Our target is a protein-tyrosine-phosphatase-like N-terminal domain-containing protein from Demequina, possibly a single domain of it: MTLAPANGYDREAHPEHVERALVDAIDHLAEHFPEFERDEVARVVRHSYASLSRRAHVHQHLVTLAEHSAWQHLHDLRALEARAAKG

We start from this minibinder of 82 residues: SPGMLKLTEKMGKLIEKIQKKLAKGESVKSPEIKKKVKEIKERLKEFNKLLERYIKMGAGEKLIDLLEDLQKEFKDFINDVS

Co-folded model of the target and the binder:
């Protein structure tokens, strides 16, 4: 069993247009969450994509769904870590 | 103290390094692999404490689901190479 890579994907997992869409989503989210490193954002996005991909019969819109899911996770983490930093 | 995603990234990179060594034929018993597995275990302990803290702080169900998925993946990897 292998975790989804932070900066990569399963080397056999998806076509080039999906990879470009994932990279675009990662760049977009990394811009909105500058407190997280790009590799950290990438891991959340790619994990969300992999999880959704295992459940789906049709892969249409999976990157869009993964980006939305990752946005929610990053948003929640941002709030929690800010609260934790205040003590 | 590192945040949740920093811990996740550190463990993920260690896993990738172990997988590369195994692919080249290195034994799971090698000192370098055992050292990296030990480091993953230490980071996982920090991860678990922070997860419990986030749960007490009222982290949303979907975020907890993501973090528990990652926790299971790390635990399973440790078991696979131990």
């Amino acid at each position: 069993m292998t975790l989804a890579p932070a900066n990569g994907y399963d080397r056999e997992a998806h076509p080039e247009h999906v990879e470009r869409a994932l990279v675009d989503a990662i760049d977009h989210l990394a811009e909105h969450f500058p407190e997280f490193e790009r590799d950290e954002v990438a891991r959340v996005v790619r994990h969300s994509y992999a999880s959704l991909s295992r459940r789906a019969h049709v892969h249409q819109h999976l990157v869009t769904l993964a980006e939305h899911s990752a946005w929610q996770h990053l948003h929640d983490l941002r709030a929690l870590e800010a609260r934790a930093a205040k003590g | 103290s590192p945040g949740m995603l920093k811990l996740t990234e550190k463990m993920g990179k260690l896993i990738e390094k172990i997988q590369k060594k195994l692919a080249k034929g290195e034994s799971v018993k090698s000192p370098e692999i055992k050292k990296k597995v030990k480091e993953i275990k230490e980071r996982l302990k920090e991860f678990n404490k922070l997860l419990e803290r986030y749960i007490k702080m009222g982290a949303g169900e979907k975020l907890i689901d993501l973090l528990e998925d990652l926790q299971k993946e790390f635990k399973d990897f440790i078991n696979d190479v131990s």

The site is mostly helical. One stretch of the target presents F36, D39, E40, R43, V44 and H47, and another presents H73, D76, L77, L80, E81, R83 and A84, so hydrophobic side chains lie among charged ones. The binder meets them with three helices. Every structure and binding effect you will meet here is computed, and none is measured. We compare each variant with its parent, the best design up to that point.

We begin in the binder's helix 3 with K62->H and D69->I, and predicted affinity decreases sharply. In the parent, K62 only grazes the target's H73, while D69 rests against its H47. The variant cannot be placed reliably on the target, so we have no new contacts to read, and we cannot divide the blame between the two mutations.

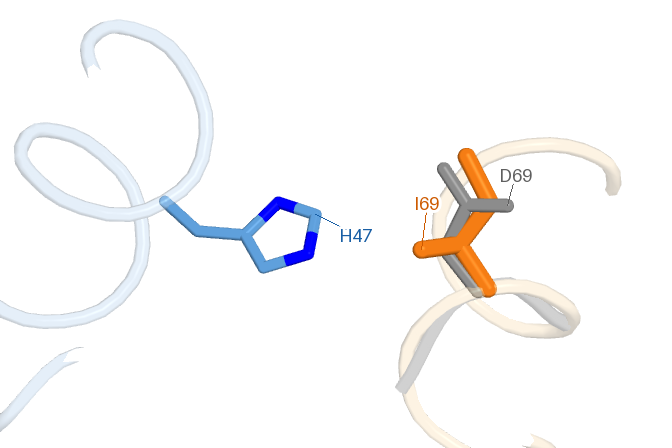
D69->I is laid onto the parent's pose near target H47, with the old side chain gray, the new one orange and target residues blue. Each close-up shows one of several predicted models, with close polar atoms joined by dashes; the text follows the consensus of the predictions, so the two can differ.

In helix 1, L5->N is predicted to be strongly deleterious. The leucine nestles among the target's F36, E40, V44 and L77, bridging both stretches of the site. With asparagine, no convincing bound arrangement emerges. A polar amide is probably a poor substitute in such a greasy patch, where it would shed water and find few hydrogen-bond partners.

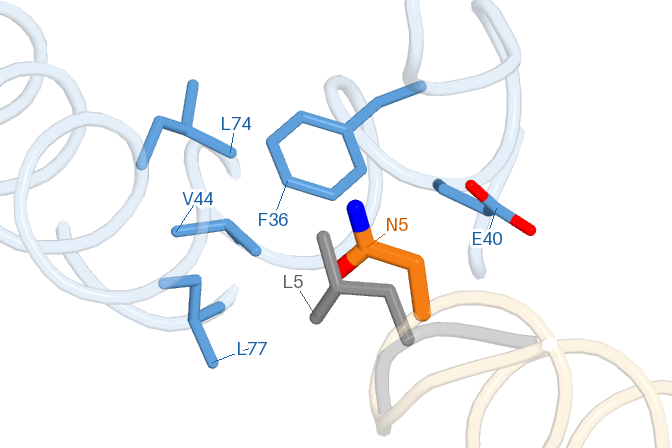
L5->N is overlaid on the parent's pose among target F36, E40, V44, L74 and L77.

One residue along, K6->M is expected to reduce affinity greatly. The lysine forms a salt bridge with the target's E37. Methionine has similar reach but no charge, so losing that pairing is a plausible cause, although the variant's placement is too uncertain to confirm it.

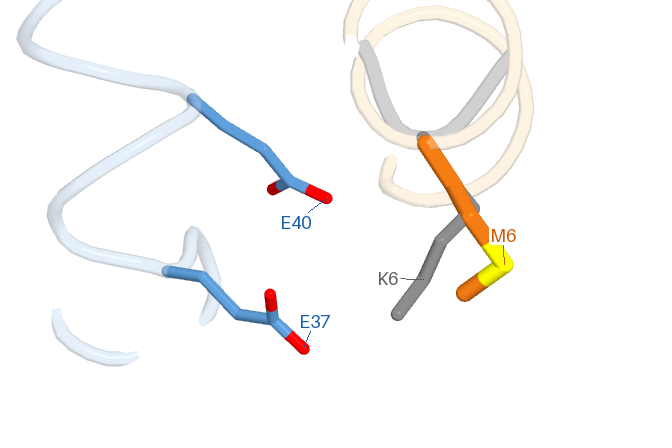
K6->M is superimposed on the parent's pose beside target E37 and E40.

With E9->A, also in helix 1, predicted affinity increases sharply. The glutamate makes a salt bridge with the target's R43, but it also presses against the target's D39, acid against acid. Alanine only brushes D39, E40 and R43. Elsewhere, the binder's K6 loses its bridge to target E37, and its T8 loses contact with target R43. Relief from charge repulsion seems to outweigh all these losses, which reminds us to look at a residue's neighbours as well as its partner. This variant becomes the parent.

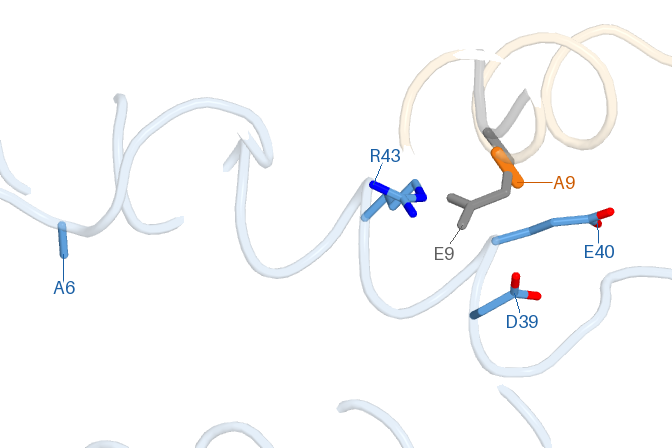
E9->A is shown with target A6, D39, E40 and R43.

Back in helix 3, the predicted effect of L63->V is negative. Both side chains touch the target's D76 and L77, but the binder's Y54, in helix 2, loses its packing against target L77 and E81 and its hydrogen bond to E81. The shorter, branched valine may support this neighbouring part of the interface less well.

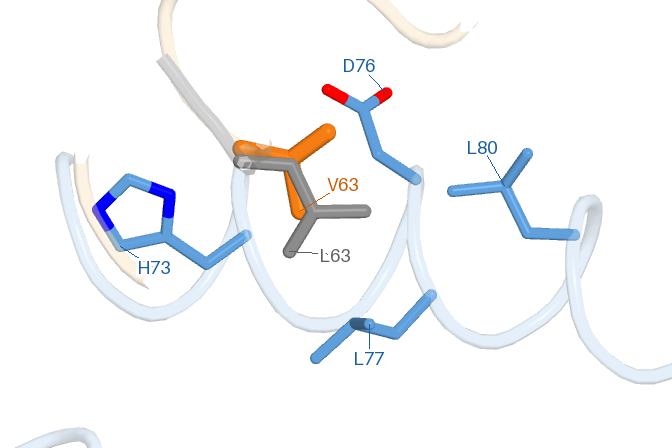
L63->V is shown with target H73, D76, L77 and L80.

Now pair A59->G, in the loop before helix 3, with K62->E. The modelled interface deteriorates badly. Before and after, position 59 just skims the target's L80, and position 62 its Q72 and H73, so the contacts do not explain the result. Glycine might loosen the loop, or the reversed charge might suit this acid-rich site poorly, but neither mutation is tested alone.

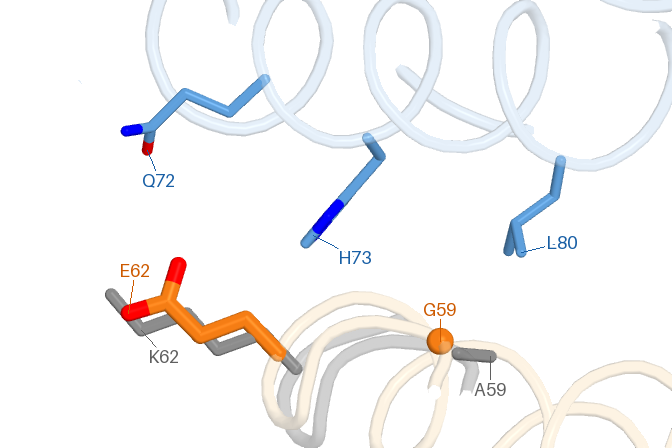
A59->G and K62->E appear with target Q72, H73 and L80.

Further along helix 3, L70->Y is expected to enhance affinity. Tyrosine lies against the target's H47, as leucine does, and the binder's D69 gains a hydrogen bond to that same histidine. Perhaps the aromatic ring helps settle H47 where the aspartate can reach it. We carry Y70 forward alongside A9.

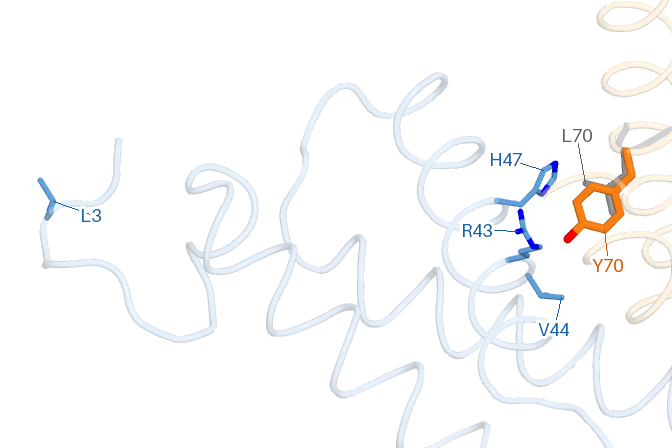
L70->Y is shown with target L3, R43, V44 and H47.

When we make K13->E in helix 1, predicted affinity decreases. The lysine's salt bridge with the target's D39 disappears, and the glutamate makes only glancing contact with the target's R43. As at position 9, an acid near D39 appears unwelcome, even with an arginine close by.

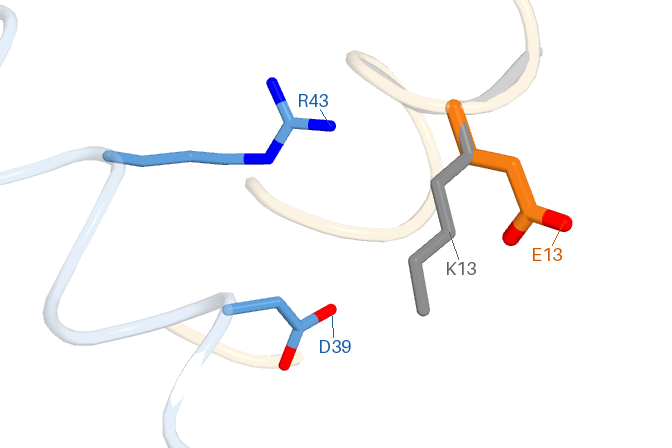
K13->E appears beside target D39 and R43.

G3->N, in the loop at the binder's N-terminus, is predicted to be deleterious. Glycine lightly touches the target's E81. Asparagine also reaches toward target F36 and E40, but engages none of them firmly. These contacts offer no clear explanation, though a side chain here may restrict the backbone leading into helix 1.

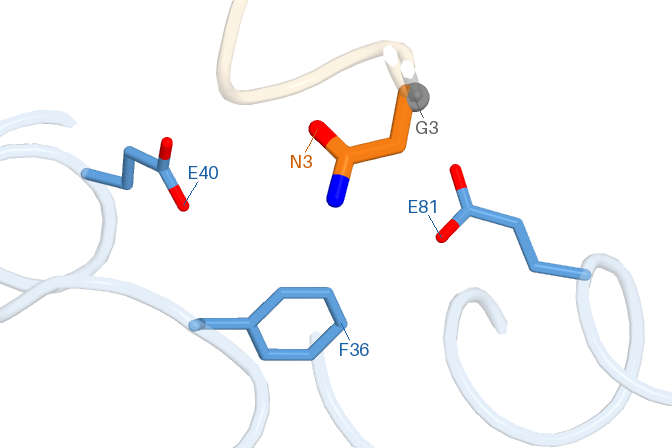
G3->N is shown with target F36, E40 and E81.

For D69->Y in helix 3, the predicted effect is strongly negative. The aspartate both leans on the target's H47 and hydrogen-bonds to it. Tyrosine keeps the contact and loses the bond, suggesting that a compact, charged partner is worth more here than a broad ring.

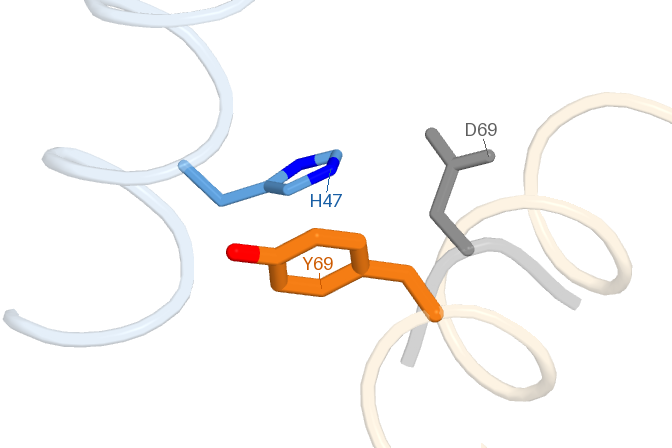
D69->Y appears next to target H47.

We return to position 63 with L63->H, and the modelled interface deteriorates markedly. Leucine contacts the target's D76 and L77, whereas histidine keeps only D76. The binder's Y54 loses its contact with target L77 and its hydrogen bond to E81, and the binder's E16 loses its salt bridge to target R43. New contacts from binder K6, T8 and K62 evidently do not compensate. A polar ring seems a poor way to cover L77.

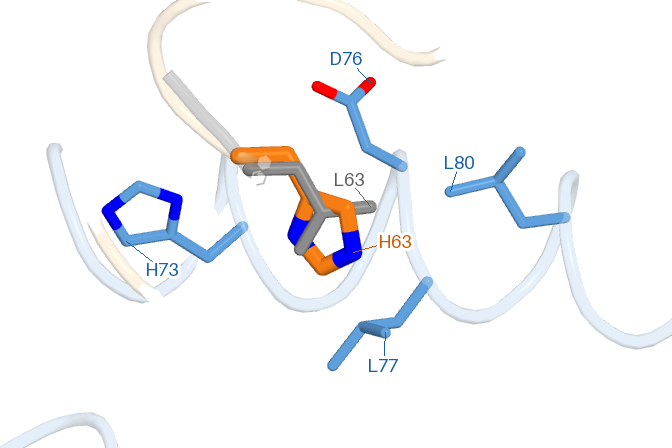
L63->H is shown with target H73, D76, L77 and L80.

Combining K6->I in helix 1 with R53->Q in helix 2 is expected to reduce affinity substantially. In this parent, K6 forms a salt bridge with the target's E40, and isoleucine offers it only a backbone hydrogen bond. R53 lies against the target's A84 and hydrogen-bonds to its backbone, while the shorter glutamine scarcely reaches it. The bridge from binder E16 to target R43 also goes, although binder T8 and Y70 gain contacts. Each mutation removes a positive charge, and either or both could be responsible.

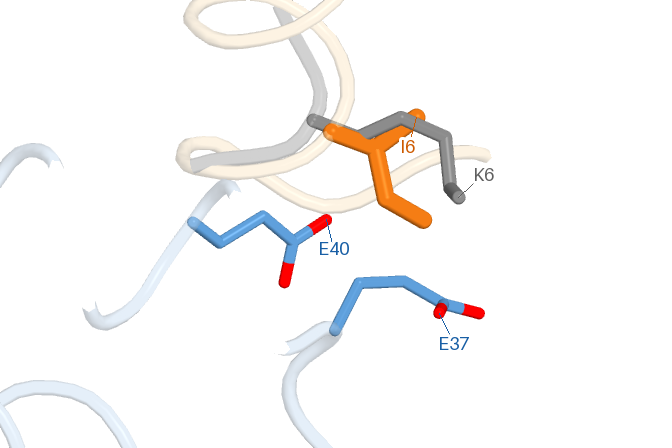
K6->I appears with target E37 and E40.

What about L63->Q? Predicted affinity decreases. Glutamine stays against the target's D76 and adds a hydrogen bond to its H73, but gives up L77, and the binder's Y54 loses its hold on target E81. Valine, histidine and glutamine all cost Y54 that hydrogen bond, so leucine's particular shape probably helps seat its neighbour.

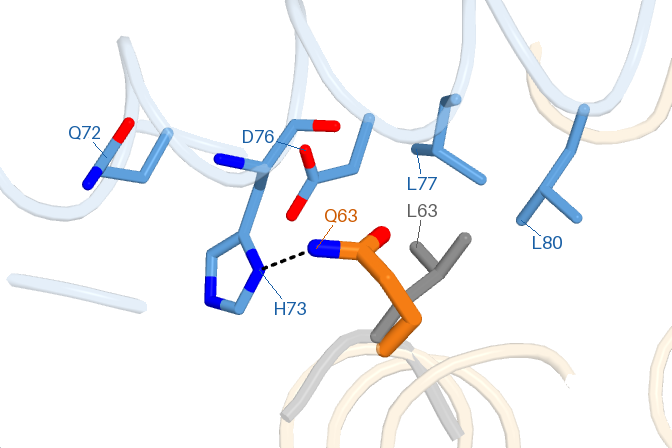
L63->Q is shown with target Q72, H73, D76, L77 and L80.

L5->V together with R53->Q is predicted to be highly deleterious. Valine retains the target's F36 and E40 and gains a backbone hydrogen bond to its E81, but no longer reaches V44 or L77. Q53 again gives up the hydrogen bond to target A84. Binder E16 and Y54 lose interactions too, while T8, A9 and Y70 pick up some packing. An underfilled hydrophobic patch is a reasonable guess, but we cannot separate it from the change at position 53.

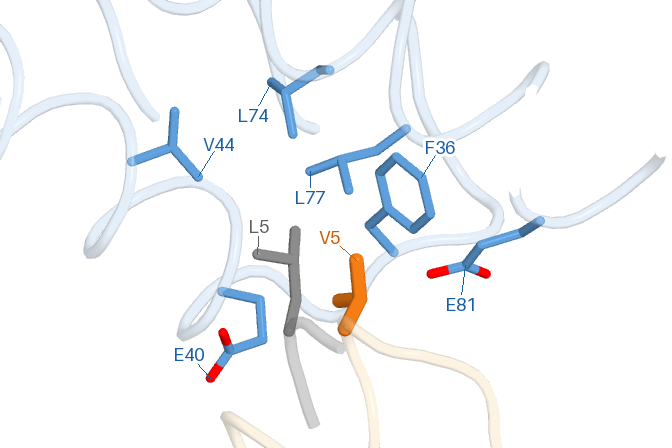
L5->V appears among target F36, E40, V44, L74, L77 and E81.

With L5->R alone, predicted affinity decreases steeply. Where leucine fits among the target's F36, E40, V44 and L77, arginine yields no dependable model of the complex. Acids border this patch, yet burying a long, charged side chain in it probably costs more than they can repay.

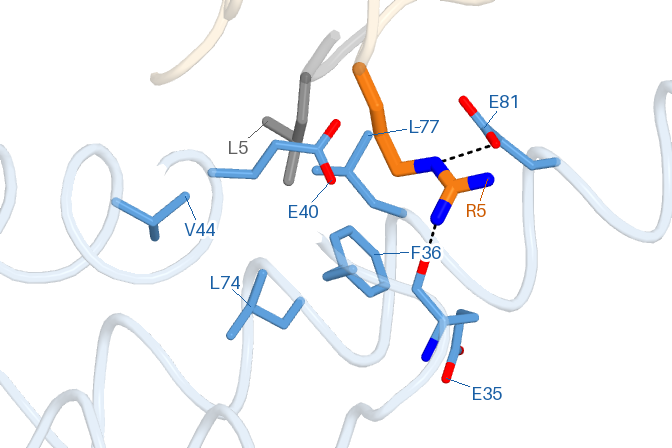
L5->R is laid onto the parent's pose near target F36, E40, V44, L77 and E81.

In helix 3, we combine L66->F with Y70->L, and the modelled interface improves. Phenylalanine keeps leucine's contacts with the target's H47 and H73 and extends to its V44. Position 70, a leucine once more, still lies against H47. The binder's L63 gains contact with target H73, while its D69 loses packing against H47 but keeps the hydrogen bond. The larger ring at 66 plausibly fills space between the two stretches of the site, though it is never tested alone against this parent. We keep both mutations.

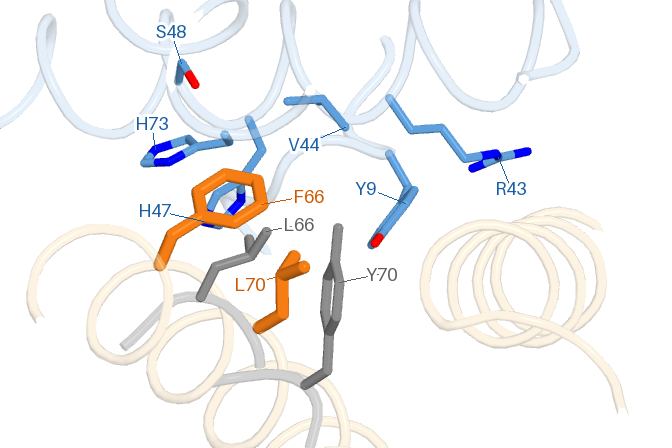
L66->F and Y70->L are shown with target Y9, R43, V44, H47, S48 and H73.

That variant is the best of the series. It differs from the start only by E9->A and L66->F, and its predicted affinity is far higher, with a confidently modelled interface. Here is its sequence: SPGMLKLTAKMGKLIEKIQKKLAKGESVKSPEIKKKVKEIKERLKEFNKLLERYIKMGAGEKLIDFLEDLQKEFKDFINDVS

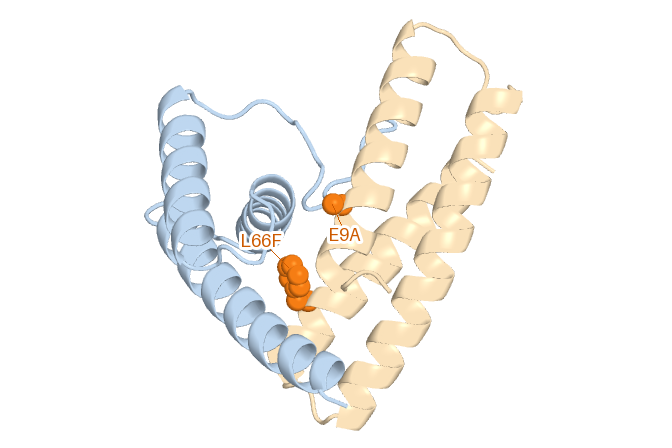
The whole final complex has the target in pale blue and the binder in pale orange, with side chains that differ from the start as orange spheres.

So what does this target want? The predictions favor a hydrophobic centre: leucine at binder position 5 against target F36, V44 and L77, leucine at 63 against D76 and L77, and phenylalanine at 66 across V44, H47 and H73, accompanied by leucine at 70. The binder's M4, Y54 and M57 extend that surface over target L77 and L80, although no variant tests them.

Around this centre, they favor a small, neutral residue at binder position 9, lysines at 6 and 13, aspartate at 69 to hydrogen-bond with target H47, and glycine at 3. Arginine at 53 looks worth keeping, on the evidence of paired mutations only. In the final model, binder E16 also pairs with target R43, and binder D69 and E73 with target R54. The predictions steer us away from acids near the target's D39, from polar or shorter side chains at binder positions 5 and 63, and from trading a well-placed hydrogen bond or salt bridge for nonpolar bulk.